Designing a minibinder against a loop-rich patch of PyrR

A surface made of loops and short helices poses an awkward chemical problem. Greasy methionine, leucine and proline side chains lie among aspartates and exposed backbone groups, so a binder has to cover the hydrocarbon without leaving the polar atoms stranded. The target here is such a patch on the bacterial bifunctional protein PyrR, and the binder is a 65-residue minibinder. All structures and effects on binding are a computer model's predictions, not measurements.

Target sequence: MPDSLLLDAAALSRALTRIAHEIVERNESGADVVLVGVQTGGVHLSQRLGKILSGLWSQPIPTGSLDVNMHRDDLGSQLAPTVHPTQMPGDITGKTVVLVDDVLFSGRTTRAALDALNDFGRPRRVQLAVLIDRGHRELPIKADFVGKKVPTRTNERVNVKLQEAEGVDGVWLVKHGNGSPA

Starting binder: QFIYFDDPEFVERILRRRYKRVLRRGSSSYYRYFYATLKEMLKETTNKKIRRILRRFMRLVRRYL

Predicted starting complex, target first:
Amino acid sequence: MPDSLLLDAAALSRALTRIAHEIVERNESGADVVLVGVQTGGVHLSQRLGKILSGLWSQPIPTGSLDVNMHRDDLGSQLAPTVHPTQMPGDITGKTVVLVDDVLFSGRTTRAALDALNDFGRPRRVQLAVLIDRGHRELPIKADFVGKKVPTRTNERVNVKLQEAEGVDGVWLVKHGNGSPA
Amino acid sequence: QFIYFDDPEFVERILRRRYKRVLRRGSSSYYRYFYATLKEMLKETTNKKIRRILRRFMRLVRRYL
């Protein structure tokens, strides 16, 4: 069976633009906002959102990337992690951090990200932006900004592809998939 | 813009917290991942104090690999 297309490139672009406007609506200004992409699927998305937000707020928005693997409770079962060390714009104390990820599934990646952020300061608040919410939460975690909610079965995969890494923008549903996108 | 750690005291504090977490897990997967992370950080910094801190934590973890 071929993969089902959930978002084409135009729809993905519109979702990111809408998320950026929603972030602006919920924040007074960009002065205290930091975007943090969760490695690896969230990093390119956070960079794109940062560019859009910089335009909307007419100022640069600090952007970082966060490695959460040492904060996961299941690292041993992955067995082959490529290392992307955290890169942060500095102390996040008092900032509004917008965590950005590609897919929200169980919520365990978000919990690990919240835990990892504590190494870098105490943010005033943390908001969560995801391109896809595929359901199947195992923790009481909700995204503040969602590109698309997609009902899935647990054995399906949501593959997010981005121009920066895969050479194409799109989101596909893969039936009988093993695991979730990173 | 580019983000990097150039404050040795901040880096040491972060690494100490992560080292304690890795020890609590007690698993070779966490030791190996932490060691690999330290190696990658060495590639990205020229700060002599930070490099010394990174190498120190690499030695501490190596006994558990």

The binder meets PyrR with its N-terminal loop and first two helices. The loop lies along the target's T86 to M88, helix 1 faces D119, F120 and H71, and helix 2 runs past M70, L75, V83 and P85. Below, residues numbered under 50 belong to the binder and those over 60 to the target. Each design is compared with the template, meaning the best design so far.

The first design combines I3Y in the loop with S29V in helix 2, and the modelled interface improves. I3 lay against the target's T63, G64, Q87 and M88, whereas the tyrosine settles on M88 and P89. S29 only grazed L75 and G76, while valine packs against both and reaches S77. A ring on a proline and a small hydrophobe beside a leucine are both plausible gains, although F5 lets go of F120 and E40 of V83. Both mutations enter the template.

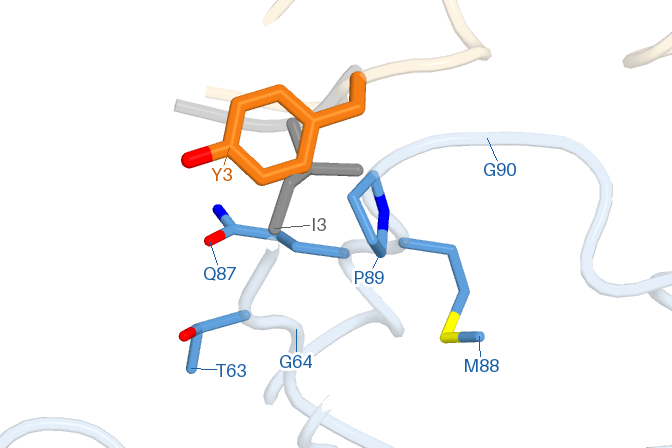
I3Y near the target's Q87, M88 and P89, with the old side chain in gray, the new one in orange and target residues in blue. Dashes in these pictures mark polar contacts in a single prediction; the text follows the consensus of the predictions, so the two can differ.

I14M with Y30I is expected to reduce affinity. In helix 1, methionine covers D119 and F120 just as I14 did. In helix 2, isoleucine keeps Y30's contacts with M70 and L75 but cannot make its hydrogen bond to the backbone of R72. That bond is the likelier loss, though the two mutations cannot be separated.

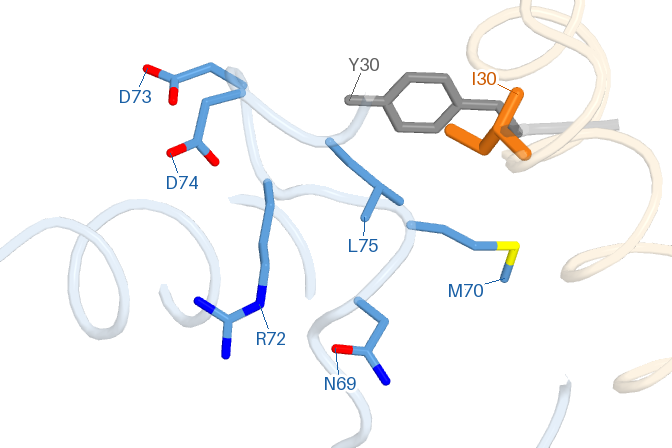
Y30I beside the target's M70, R72 and L75.

The pair R25K and Y30F is inferior by the score. Phenylalanine still rests on M70 and L75, but without a hydroxyl it misses the R72 backbone. Lysine, on helix 1, bonds to that backbone instead, giving up R25's hydrogen bond to the H71 backbone and its salt bridge with D73. Y3 also slips off P89, and V29 off G76. The ring alone may not be enough at position 30.

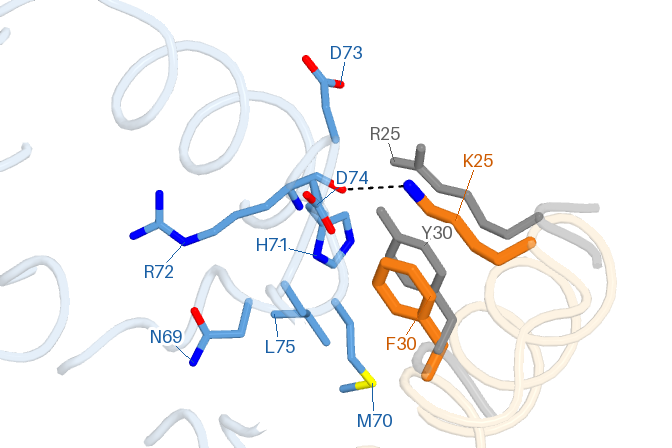
Y30F and R25K along the target's M70 to L75.

With R18K and M41F, the modelled interface deteriorates sharply. Lysine on helix 1 preserves R18's salt bridge with D119 and its contact with M70, losing only F120. On helix 2, M41 lay against P85, but phenylalanine finds no lasting contact, and E40 leaves P85 too. A rigid ring may fit poorly where a flexible chain could follow the proline's surface.

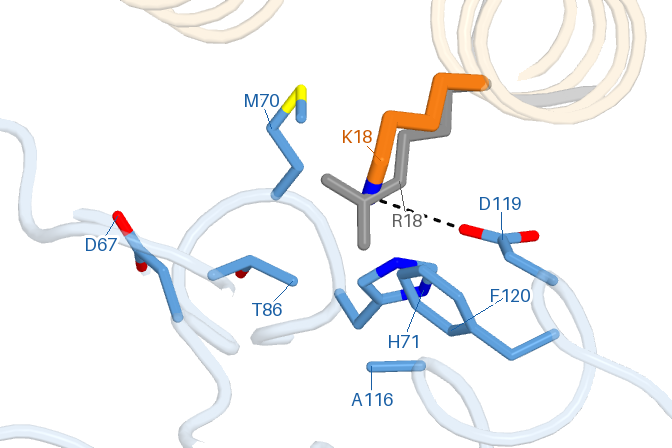
R18K among the target's M70, D119 and F120.

Y4D, R18K and R21Q together are expected to reduce affinity greatly. In the template, Y4 brushes M88, R18 pairs with D119, and R21 lies against H71 and hydrogen bonds to it. The variant has no reliable placement on PyrR, so there are no new contacts to read. R18K has now appeared in two large setbacks, each time in company.

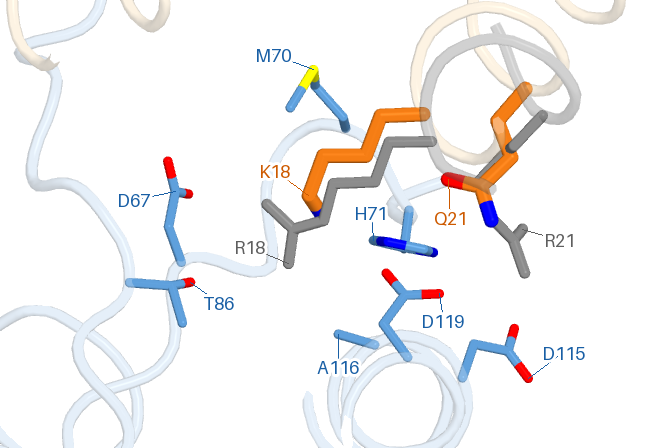
R18K and R21Q near the target's M70, H71 and D119.

R32M and M41Q, both in helix 2, give a design that is inferior by the score. R32 only skimmed S77 and Q78, and methionine there holds on to nothing. Glutamine at 41 trades the packing on P85 for a faint touch of T86, and E40 again comes off P85. New contacts from F5 and F10 do not compensate, which hints that covering this proline matters.

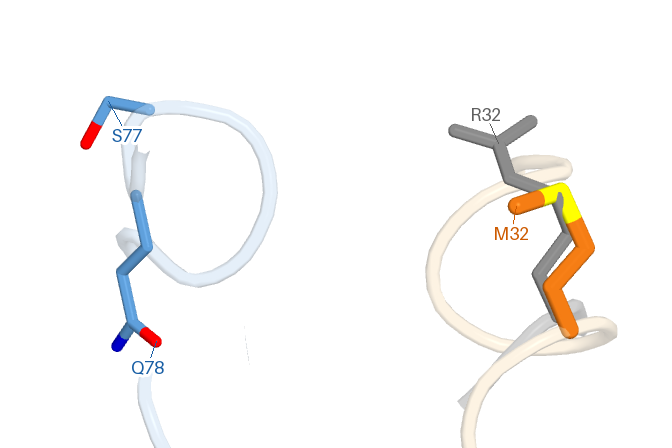
R32M next to the target's S77 and Q78.

Combining R25S with Y30H makes the modelled interface deteriorate badly. No dependable binding arrangement emerges. Both original residues held the target's H71 to D73 stretch, and a short serine and a smaller, more polar ring may be unable to span the same distances.

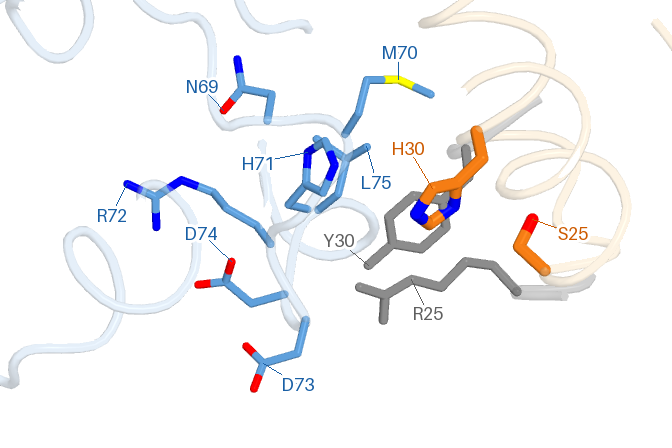
Y30H and R25S facing the target's M70 to L75.

F5W with R18L is expected to enhance affinity. Tryptophan in the loop changes little, adding a light touch of Q87 to that of T86. Leucine abandons R18's salt bridge with D119 and its contact with F120 but stays on M70, while V22 now joins it there and E40 regains V83. The salt bridge is evidently dispensable in the model, and an aliphatic neighbor may suit the methionine better than a charged one. Both mutations are carried forward.

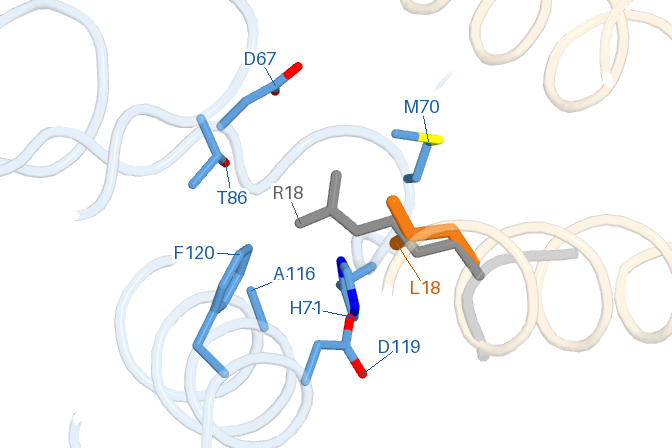
R18L with the target's M70, D119 and F120.

Y4L plus E40Y is inferior by the score. In the current template, Y4 packs on M88 and F120 and hydrogen bonds to the T86 backbone. Leucine keeps the packing and adds G90, but loses the bond. Tyrosine at 40 retains P85 and drops V83, and Y33 parts from L75. Either mutation could be responsible.

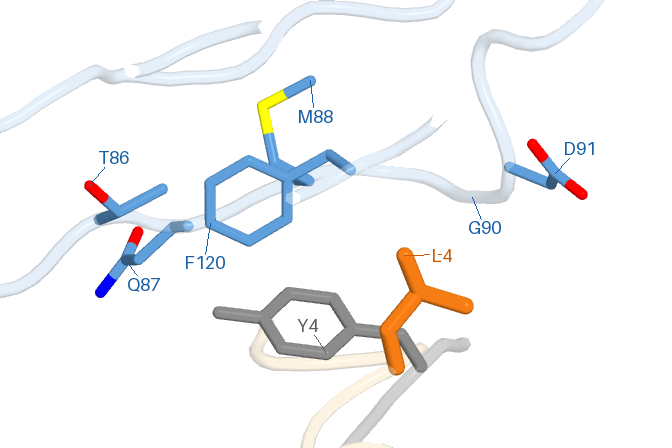
Y4L among the target's T86, M88, G90 and F120.

With I14V, R25M and E44R, the modelled interface improves. Valine covers D119 and F120 as isoleucine did. Methionine surrenders R25's hydrogen bonds to the H71 and R72 backbone, but also removes a positive charge from near the target's R111. On helix 2, arginine reaches lightly toward V83, P85 and Q87, where E44 had no steady partner. Relief of repulsion may contribute, but cannot be the whole story, since R25S also removed that charge in a design that fared badly. All three join the template.

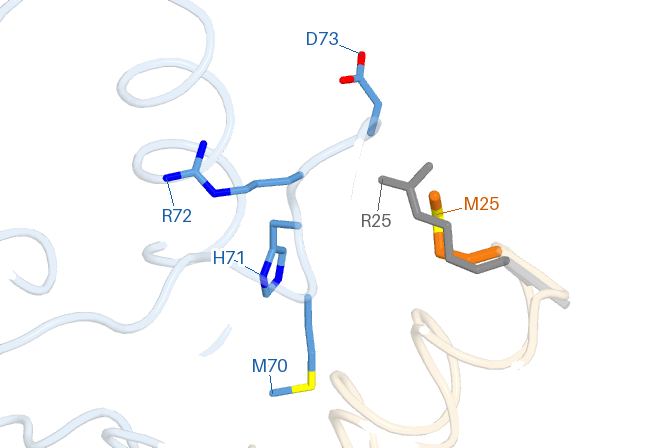
R25M beside the target's H71, R72 and D73.

F34M, M41R and R44Q, all on helix 2, are expected to reduce affinity. Methionine takes over F34's contact with M70. R41 and Q44 both hydrogen bond to Q87, but neither touches P85 as its predecessor did, and W5 loses its packing on Q87. Exposed hydrogen bonds must compete with water, so they may be a poor exchange for covering the proline.

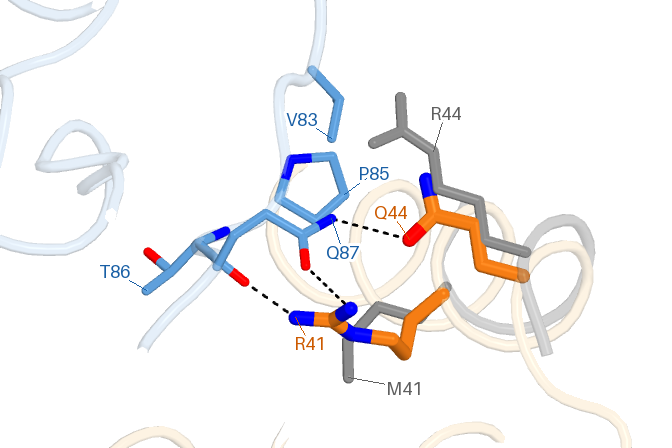
M41R and R44Q near the target's P85 and Q87.

The helix 1 trio R17N, L18F and R21M is far inferior by the score. The model cannot place this binder with any certainty. The mutations remove R17's salt bridge with D119 and hydrogen bond to the N118 backbone, along with R21's hydrogen bond to the M70 backbone, and put a bulky ring where leucine met M70. Any of these could be costly.

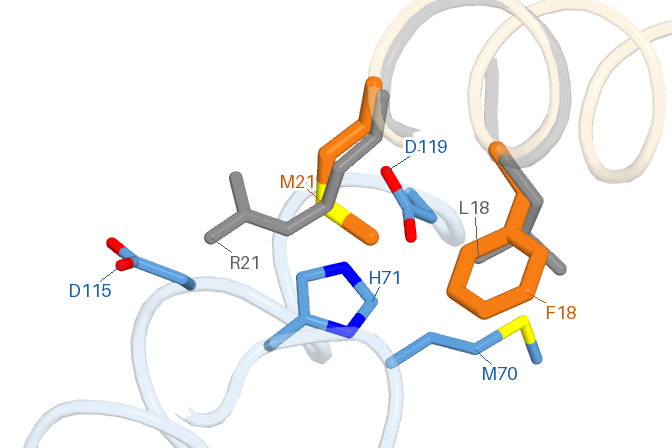
R21M and L18F, laid onto the template's pose, near the target's M70, H71 and D119.

V22A with F34L leaves the predicted affinity about the same. Alanine on helix 1 barely reaches M70, which valine packed against, while leucine keeps F34's contact with it. R21 moves onto M70 as T37 moves off. This rim of the methionine seems to tolerate smaller hydrophobes, and the template stays as it is.

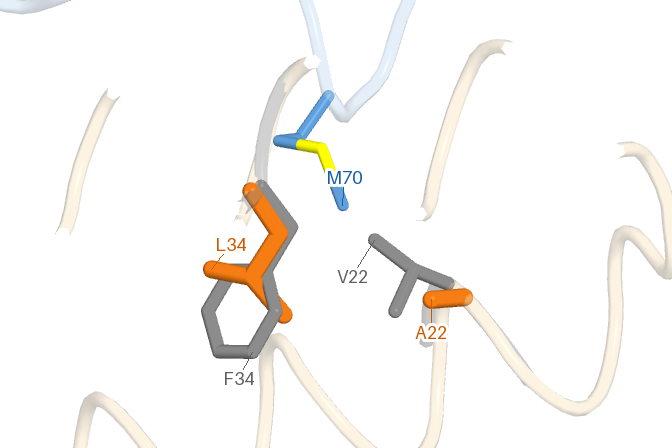
F34L and V22A around the target's M70.

W5E and F10L yield a design that is superior by the score. Glutamate only brushes Q87, where tryptophan packed, and leucine on helix 1 sits on G90 in place of F10's D91 and F120. The more telling change is nearby: Y3 packs on M88, and the backbone of Y4 hydrogen bonds to the backbone of M88. Shedding two bulky rings may let the loop lie closer to the target. Both mutations are kept.

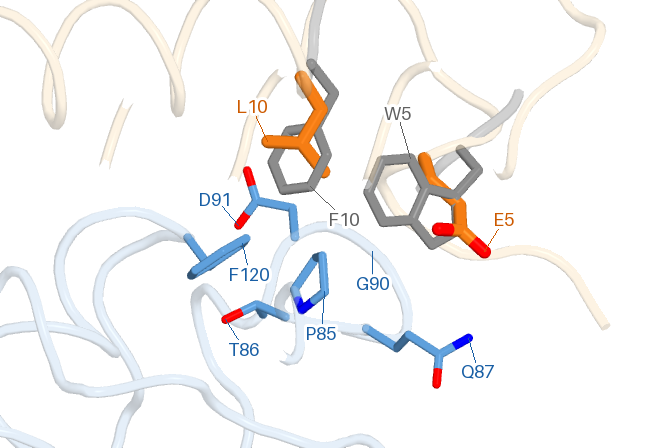
F10L and W5E near the target's Q87, G90, D91 and F120.

Y3H with Y33F is expected to reduce affinity severely, and the complex no longer takes a trustworthy shape. Y33, on helix 2, packs among D67, N69, M70, L75, P81 and V83 and hydrogen bonds to D67 and N69. Losing its hydroxyl could strand those polar groups, although histidine may also cover M88 and P89 less well than Y3 does.

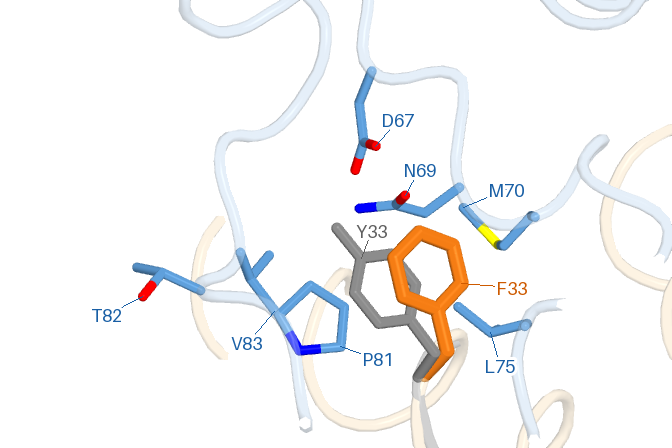
Y33F, laid onto the template's pose, among the target's D67, N69, M70 and V83.

Under Y4F and R13Y, the modelled interface deteriorates drastically. Again there is no credible pose to inspect. R13, on helix 1, formed a salt bridge with D91 that tyrosine cannot replace. Phenylalanine could in principle keep Y4's packing and backbone hydrogen bond, so the charge is a natural suspect, but a role for the hydroxyl is not excluded.

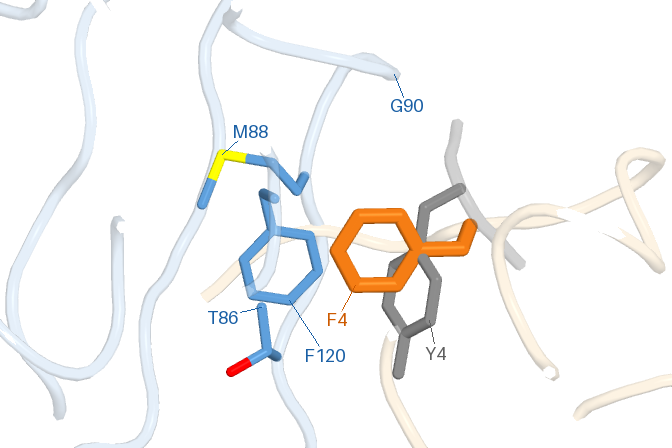
Y4F, laid onto the template's pose, beside the target's T86, M88 and F120.

Y4S together with Y30S is far inferior by the score. S4 merely grazes M88, P89 and G90, losing the packing on T86 and F120 and the backbone bond to M88. S30 just touches L75, with neither M70 nor R72 in reach. Y3 is also displaced from M88 and P89, and R21 loses its bond to M70. A hydroxyl without the ring that carries it appears to be no substitute.

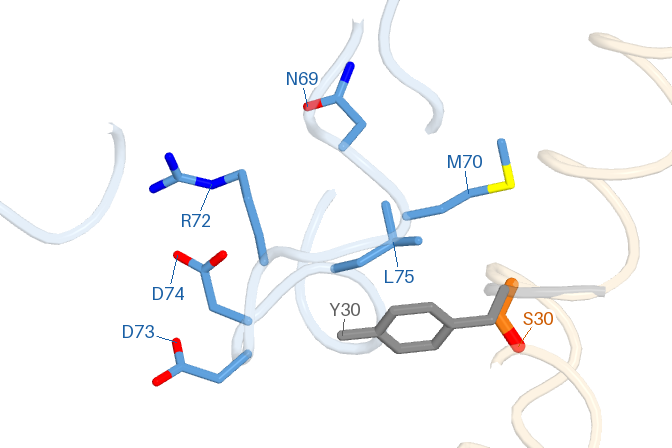
Y30S opposite the target's M70, R72 and L75.

The best design overall is the template formed by W5E and F10L. Relative to the start it carries I3Y, F5E, F10L, I14V, R18L, R25M, S29V and E44R. It is far superior by the score, and its interface is predicted with confidence.

Final binder: QFYYEDDPELVERVLRRLYKRVLRMGSSVYYRYFYATLKEMLKRTTNKKIRRILRRFMRLVRRYL

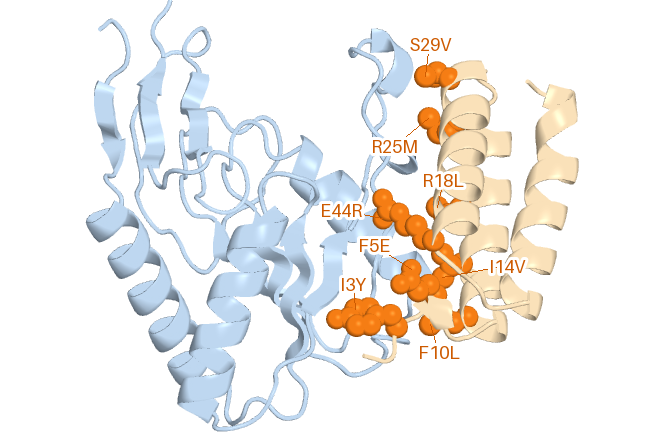
The final complex, with the target in pale blue, the binder in pale orange and side chains that differ from the start as orange spheres.

The predictions favor a binder that surrounds the target's M70 with hydrophobic side chains: leucine at 18, with some latitude at 22 and 34. They also favor tyrosines where packing and polar partners meet, with Y30 reaching the R72 backbone and Y33 bonding to D67 and N69. In the loop, Y3 covers M88 and P89, while Y4 lies on T86, M88 and F120 with its backbone paired to M88. Valines at 14 and 29 suit F120 and L75, and M41 covers P85. Arginines at 13 and 17 answer D91 and D119, and R21 holds the M70 and H71 backbone.

The model disfavors designs that replace Y4 or Y30, strip the hydroxyl from Y33, swap M41 for a ring or a polar side chain, or remove the arginines at 13, 17 and 21. Lysine and phenylalanine at 18 appear only in poor designs, and large rings at 5 and 10 seem unnecessary. Because the mutations always came in groups, these preferences are inferences, firmest at positions 4, 30 and 41, where several different replacements point the same way.